The target was an Ltp family lipoprotein from the Terrabacteria group, possibly a single domain of it. Its site combined helices, bearing aromatic, methionine and charged side chains, with neighbouring loops. The binder was an antibody Fv, numbered sequentially along each chain.

Target sequence: MANLPTEYKSALNKAYAYSEKMAMSKMGLYNQLTSEYGEKFSPEAAQYAIDNVKADWNSNTLIKARKYQDSMSMSPEAIRDQLTSEYGEKFTQEEADYAIQNLN

Starting design: VH: QVQLVETGGGLVQPGGSLRLSCEASEINFSKYGMTWVRQAPGKGLEWVSLIGYNGKTYLSDSLKGRFTVSRDNSKNTMNLEMNSLRAGDTAVYYCAREGYYSEDGGTVWGQGTTVTVSS VL: AIQLTQSPSSLSASVGDRVTITCQATHDTGGFVNWYQQKPGKAPKLLIYDANKRVTGVPSRFSGSGFGTTFTFTISSLQPEDIATYFCHQNDEGASIFGPGTKVEIK

This is the structural model for those sequences.
């Protein structure tokens, strides 16, 4: 068992906060943790955090999809584009499929 | 490249009516919600209404009963019917397409049309 | 629906100064705020989306950060062309909610 650097523990704690409060995607979370304008964690610490955070990525995708539907009145087709766009939420296609199938 | 153009502004007396129109150049107009936002001279931005992709309407509480928003997807237009106008409705009215945010900008805005309510 | 506040309501700074604007939401919607620049007679222009992402072509001196209910916008070195009013923004329950704006002027 390797000793976990303090930066890795801090990154993981932030990953839980962002995942639970902001329903972020795995890649969106990585970018938030490493961003010069975000948390500024090292790539290694951010990678550790996204690999170890116990997040329900499908649930997060659905939460975001519902928000786009409810707050911005977007169609399911537009929501799928937003969920998977590299300029948007960065969810996977499988996660977006799950979310669209479970929208009202 | 999406462009929005508002028309229908002008000078109107209190109690009068105007109909604003917002025309979009985008082929995917029907996928997105459309929003009216206004700005009184020297003031901030105030949300007026949203009409969803499915035609559902949302309106600022203070404007209910006086304003009605509609859309015609076959013409790529959104309209704002304004009745019982008051001096406080004097503003530049912007239409905006609600959508995802991207590197090229998210919500697209028109350049605005001016409504002046004056005796 | 949420309300957004901004601080300060106006500021005057010298060219080269660092400028920071704060946006506060009344509650956490699970979303990030966006930052718009508006020059007189023009439509608002999006500079920052999702709290910290710059639109293509926006100079690197503009930045943002935050989540939850507290967000900041920074101009690292104020330039004469940055004279404008800056608004934070978030969509909530169908409404486009804007902060009251911060007017930025050069001394």
């Amino acid at each position: 068992m390797a000793n976990l650097p303090t930066e890795y523990k801090s990154a993981l704690n932030k990953a839980y906060a962002y995942s639970e409060k902001m329903a972020m995607s795995k890649m969106g979370l990585y970018n938030q943790l490493t961003s010069e304008y975000g948390e500024k964690f090292s790539p290694e610490a951010a990678q550790y955090a996204i690999d170890n955070v116990k997040a329900d990525w499908n649930s997060n995708t659905l939460i975001k999809a519902r928000k786009y539907q409810d707050s911005m009145s977007m169609s399911p087709e537009a929501i799928r584009d937003q969920l998977t766009s590299e300029y948007g939420e960065k969810f996977t296609q499988e996660e977006a499929d799950y979310a669209i199938q479970n929208l009202n | 490249q999406v462009q929005l153009v508002e028309t229908g502004g002008g000078l109107v007396q209190p109690g009068g009516s105007l109909r604003l129109s917002c025309e979009a150049s985008e082929i995917n107009f029907s996928k997105y919600g459309m929003t009216w936002v206004r700005q009184a001279p020297g003031k901030g931005l105030e949300w007026v209404s949203l009409i969803g992709y499915n035609g559902k309407t949302y309106l600022s509480d203070s404007l209910k009963g006086r304003f009605t928003v509609s859309r015609d997807n076959s013409k790529n237009t959104m309209n704002l019917e304004m009745n019982s106008l008051r001096a406080g409705d004097t503003a530049v009215y912007y239409c905006a397409r609600e959508g995802y945010y991207s590197e090229d900008g998210g919500t697209v805005w028109g350049q605005g049309t001016t409504v002046t309510v004056s005796s | 629906a949420i309300q957004l506040t901004q601080s300060p309501s106006s500021l005057s700074a010298s060219v080269g100064d660092r400028v920071t604007i704060t946006c506060q939401a009344t509650h956490d919607t699970g979303g990030f705020v966006n930052w718009y620049q508006q020059k007189p007679g023009k439509a608002p222009k999006l500079l920052i989306y999702d709290a910290n992402k710059r639109v293509t072509g926006v100079p690197s001196r503009f930045s943002g950060s935050g989540f939850g209910t507290t967000f900041t916008f920074t101009i690292s070195s104020l330039q004469p062309e940055d004279i404008a009013t800056y608004f934070c923004h978030q969509n909530d329950e169908g409404a486009s909610i804007f902060g009251p704006g911060t007017k930025v002027e050069i001394k």

All structures and binding effects described here were computed, and none was measured. Each variant was compared with the working design, the best one up to that point.

At the start, heavy K31 and Y53 hydrogen-bonded to the target's S73–S75 loop, and heavy Y32 rested on target A78. Light F32 and F67 lay against target M22, and light N91 against target M72.

## Variant 1: light G31D

Light G31D was predicted to boost binding. The CDR-L1 glycine had only grazed target M22 and K67, whereas aspartate settled against K67, and heavy Y101 gained contact with target Y87. A carboxylate beside a lysine plausibly supplied favorable charge pairing. The change entered the working design.

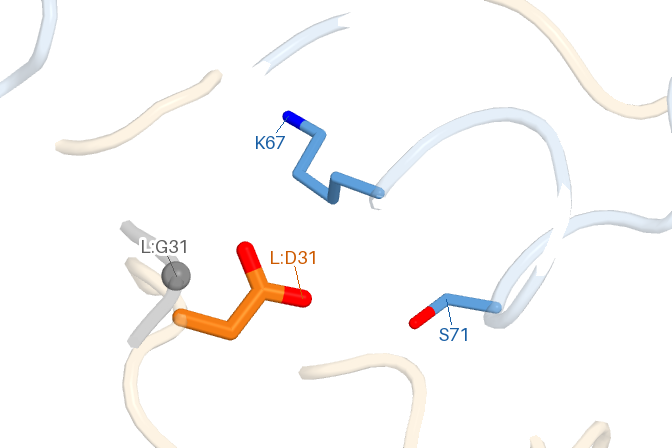
Light G31D near target K67 and S71, with the old binder laid onto the new pose, the old side chain gray, the new one orange and target residues blue. Dashes in these pictures mark polar contacts in a single prediction; the text counts only contacts that most of the models share.

## Variant 2: heavy L50F

Heavy L50F was predicted to diminish binding sharply. The CDR-H2 leucine had lightly touched target M72 and S73, and with phenylalanine the complex could not be modelled reliably. The ring may have been too bulky, though no contacts were available to confirm this.

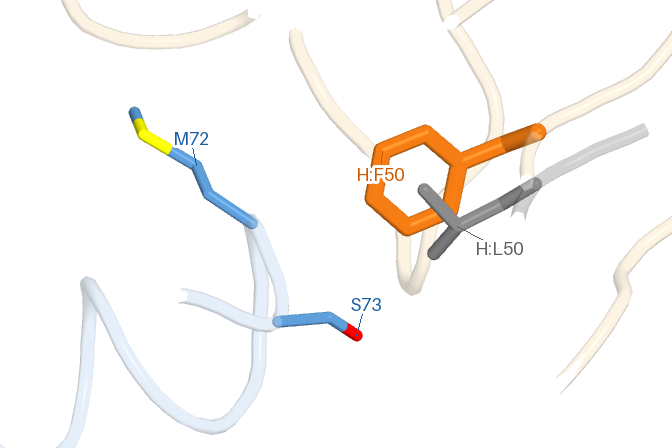
Heavy L50F with target M72 and S73.

## Variant 3: heavy L50V

With heavy L50V, predicted binding diminished. Valine kept a faint contact with target S73 but no longer reached M72. Since a larger and a smaller side chain both fared worse, leucine seemed to have the size this position needed, and it stayed.

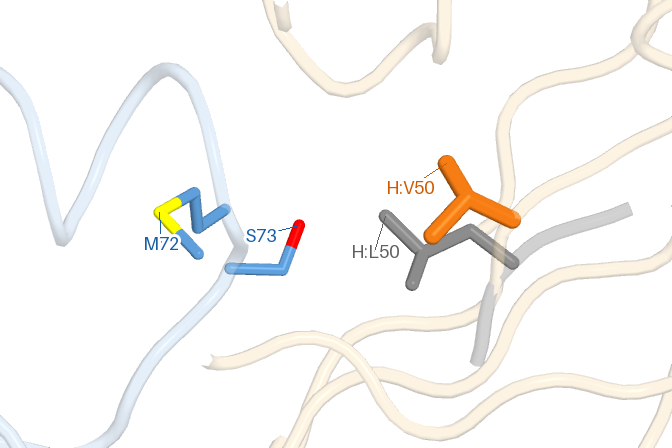
Heavy L50V beside target M72 and S73.

## Variant 4: heavy G33Y + light N91F

Together, heavy G33Y + light N91F were predicted to diminish binding greatly. Heavy G33, in CDR-H1, had made a backbone hydrogen bond with the backbone of target S73, and light N91, in CDR-L3, had lain against target S71 and M72. The variant yielded no dependable structure. Tyrosine could have crowded the close backbone approach that glycine allowed, but neither change was tested alone, and neither was kept.

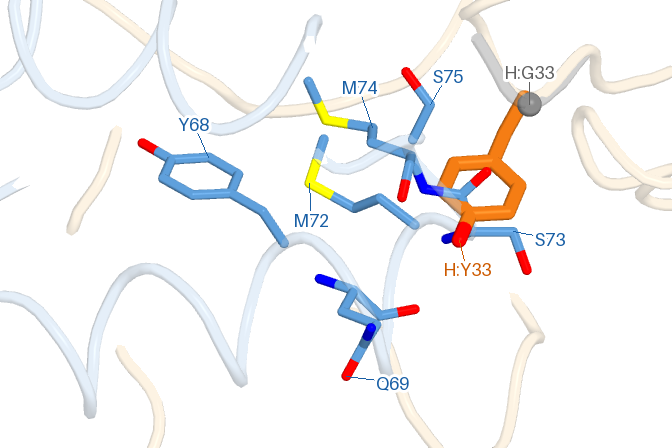
Heavy G33Y with target Y68, Q69, M72, S73, M74 and S75, the variant laid onto the earlier design's pose.

## Variant 5: heavy Y100I

Heavy Y100I diminished predicted binding. The CDR-H3 tyrosine had nestled against target Y68 and M72 while its backbone hydrogen-bonded to target Q82. Isoleucine merely brushed Q82, and the bond between heavy G33 and target S73 also disappeared. A short, branched side chain apparently could not replace the ring's broad surface, so tyrosine remained.

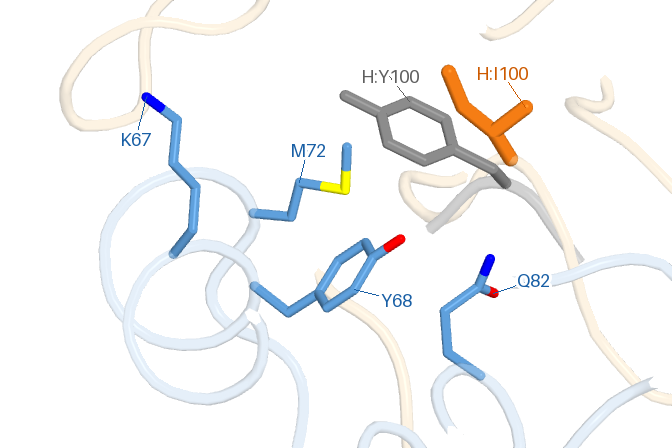
Heavy Y100I among target K67, Y68, M72 and Q82.

## Variant 6: heavy Y32R

For heavy Y32R, the prediction was greatly diminished binding. The CDR-H1 tyrosine had covered target M74 and A78, but arginine retained only A78. Heavy G33 lost its bond to target S73, and CDR-H3 contacts shifted: heavy Y100 left target M72 and gained side contact with Q82, while heavy S102 and E103 replaced Y101 against target Y87. A flexible, charged side chain probably suited this nonpolar patch poorly, and the change was dropped.

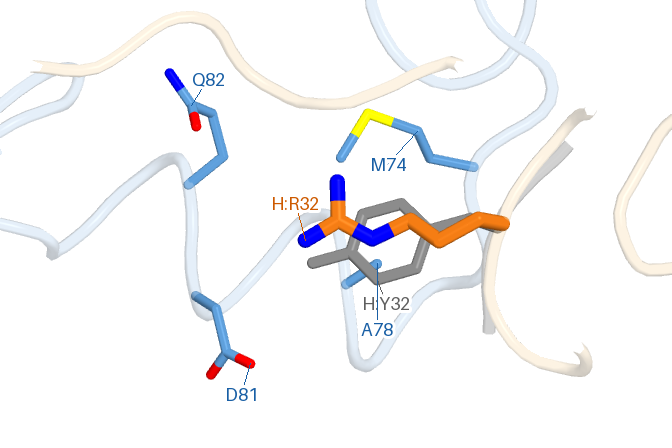
Heavy Y32R with target M74, A78, D81 and Q82.

## Variant 7: heavy Y58S

Heavy Y58S left predicted binding essentially unchanged. The CDR-H2 tyrosine had just skimmed target S73, and serine made no lasting contact. This ring appeared to contribute little, but removing it brought no advantage, so the working design kept it.

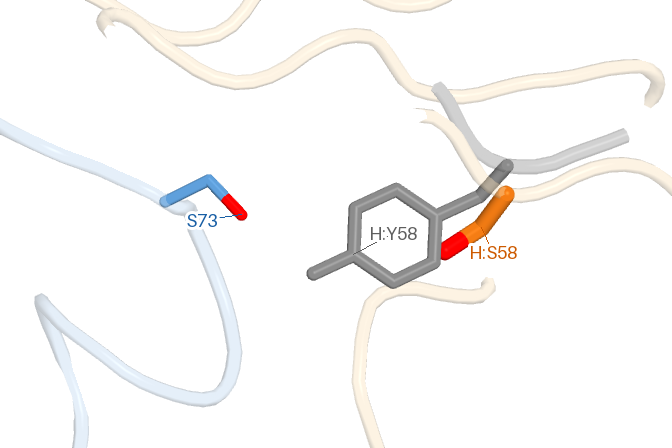
Heavy Y58S near target S73.

## Variant 8: light N52S

Light N52S was predicted to diminish binding. In the working design, this CDR-L2 asparagine sat loosely against target Y18, M22 and Q32. Serine hydrogen-bonded to Q32, and light S76 gained contact with target Y37. These gains did not explain the result, although the smaller side chain may have left Y18 and M22 less covered. Serine was not adopted.

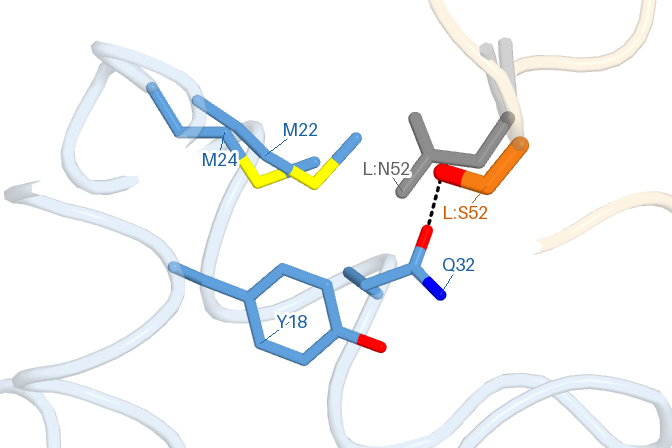
Light N52S with target Y18, M22, M24 and Q32.

## Variant 9: light R54H

Predicted binding held about level with light R54H. By this stage the CDR-L2 arginine had only marginal contact with target Y37. Histidine lay more closely against that ring without evident benefit, and the change was set aside.

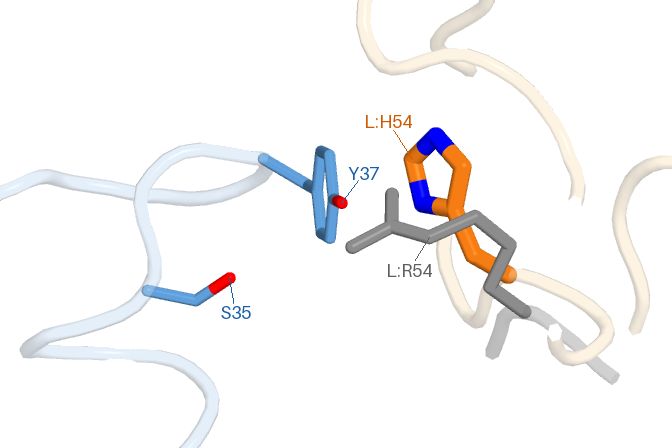
Light R54H near target S35 and Y37.

## Variant 10: light N52I

Light N52I was predicted to boost binding. Where asparagine had made glancing contacts, isoleucine fitted against target Y18, M22, M24 and Q32. An aromatic ring and methionines form a largely hydrophobic surface, which likely rewarded nonpolar bulk more than the hydrogen bond serine had offered. The change was carried forward.

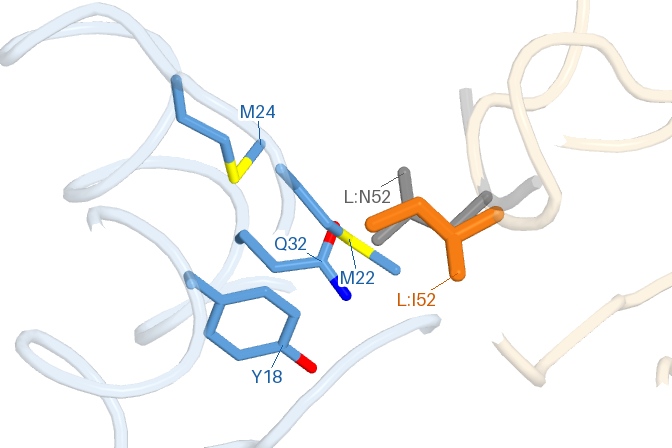
Light N52I among target Y18, M22, M24 and Q32.

## Variant 11: light R54L

Light R54L had no appreciable effect on predicted binding. Leucine gave up arginine's faint contact with target Y37, and light F67, in the framework, lost contact with target K21. As with histidine, the result suggested that little depended on this position. The working design stayed as it was.

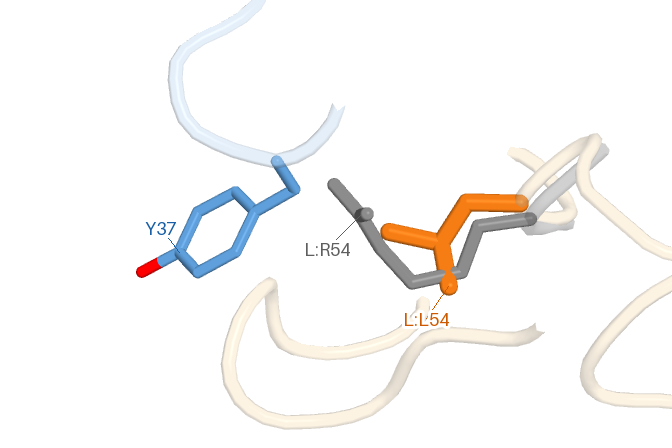
Light R54L near target Y37.

## Variant 12: light R54L + light N91Y

The combination light R54L + light N91Y boosted predicted binding. Light L54 again made no stable contact. Light N91 had been resting on target S71 alone, whereas tyrosine spanned S71 and M72. Light D31 lost its close packing with target K67, and light F67 with target K21.

Because R54L alone had been neutral, the gain most likely came from N91Y, whose ring could cover the methionine. This also hinted that G33Y, more than an aromatic at light 91, had been the obstacle in variant 4. Both changes joined the working design.

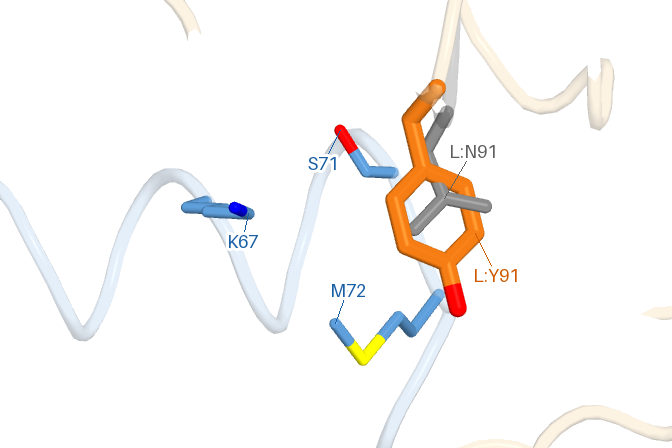
Light N91Y with target K67, S71 and M72.

## Variant 13: heavy Y101P

Heavy Y101P was predicted to boost binding. The CDR-H3 tyrosine had lain against target Y87 and G88, with a backbone hydrogen bond to target Q82. Proline gave up G88 but preserved the rest. Heavy K31 gained a salt bridge to target D81, and heavy E103 drew against target S85 and hydrogen-bonded to it, while light T56 lost contact with target Y87. Proline restricts the backbone and may have held the loop in a favorable shape. It was retained.

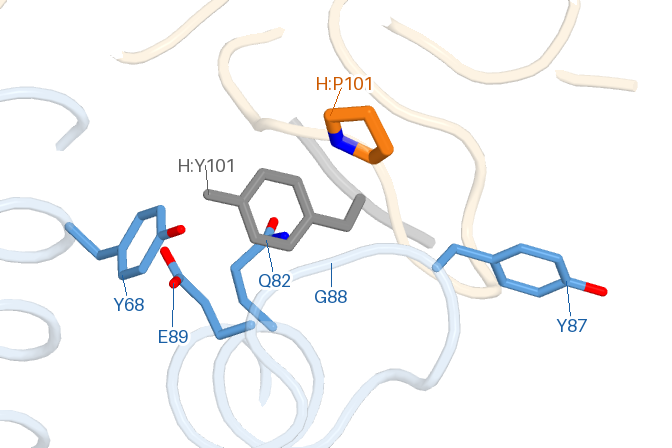
Heavy Y101P with target Y68, Q82, Y87, G88 and E89.

## Variant 14: heavy Y100F

With heavy Y100F, binding was predicted to stay much the same. Phenylalanine lost tyrosine's hydrogen bond to target K67, yet kept the packing against target K67, Y68 and M72 and the backbone bond to target Q82. Alongside the isoleucine result, this implied that the ring mattered and the hydroxyl was dispensable. Tyrosine stayed in place.

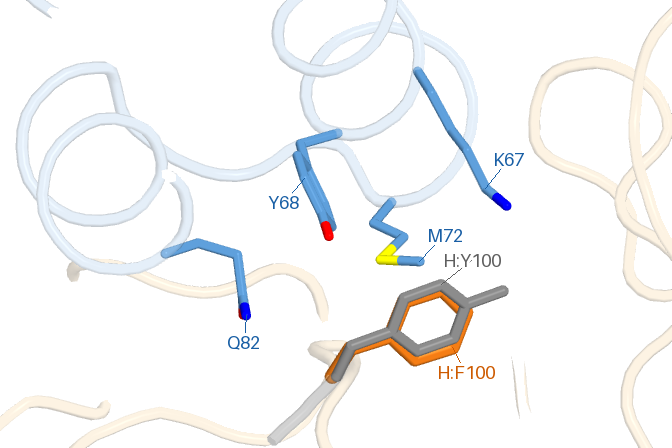
Heavy Y100F among target K67, Y68, M72 and Q82.

## Variant 15: heavy Y32I

Heavy Y32I was predicted to diminish binding severely. Isoleucine abandoned tyrosine's contacts with target M74 and A78 and only grazed target S73. The links from heavy K31 to target D81 and from heavy E103 to target S85 vanished too. Both arginine and isoleucine had lost M74, suggesting that the ring's shape mattered and hydrophobicity alone was insufficient. The change was discarded.

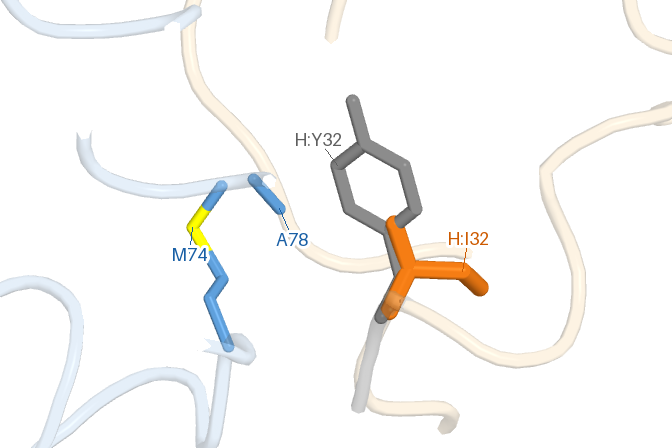
Heavy Y32I near target M74 and A78.

## Final design and the target's preferences

The best design was variant 13, carrying heavy Y101P and light G31D + N52I + R54L + N91Y. Its interface was modelled with confidence, and its predicted binding was far stronger than that of the starting design.

Final design: VH: QVQLVETGGGLVQPGGSLRLSCEASEINFSKYGMTWVRQAPGKGLEWVSLIGYNGKTYLSDSLKGRFTVSRDNSKNTMNLEMNSLRAGDTAVYYCAREGYPSEDGGTVWGQGTTVTVSS VL: AIQLTQSPSSLSASVGDRVTITCQATHDTGDFVNWYQQKPGKAPKLLIYDAIKLVTGVPSRFSGSGFGTTFTFTISSLQPEDIATYFCHQYDEGASIFGPGTKVEIK

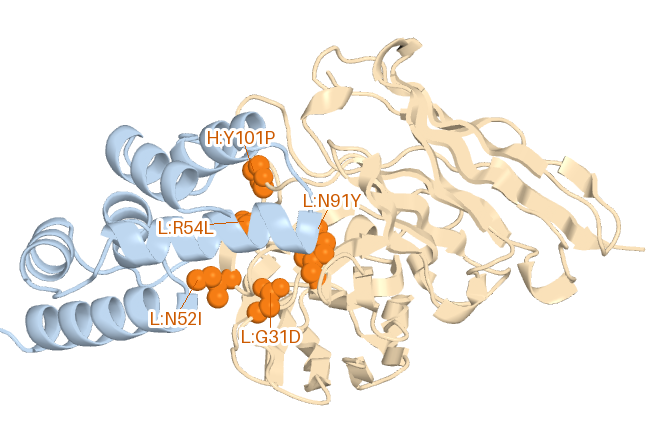
The whole final complex, with the target pale blue, the binder pale orange and side chains that differ from the start as orange spheres.

The predictions favored aromatic cover for the target's nonpolar patches: heavy Y32 over target M74 and A78, tyrosine or phenylalanine at heavy 100 against target Y68 and M72, and light Y91 over target S71 and M72. They also favored isoleucine at light 52 against target Y18 and M22, aspartate at light 31, which formed a salt bridge with target K67 in the final model, and proline at heavy 101 beside target Y87.

Heavy K31 and Y53 held the target's S73–S75 loop, with K31 also pairing with target E77 and D81, while light D50 paired with target K64 and K67. These positions were never varied, so their importance was inferred from contacts alone. Heavy 58 and light 54 tolerated the replacements tried.

The predictions disfavored removing the rings at heavy 32 or 100, making heavy L50 larger or smaller, and placing a small polar residue at light 52. Less certainly, they also argued against bulk at heavy G33, where the backbone came close to target S73.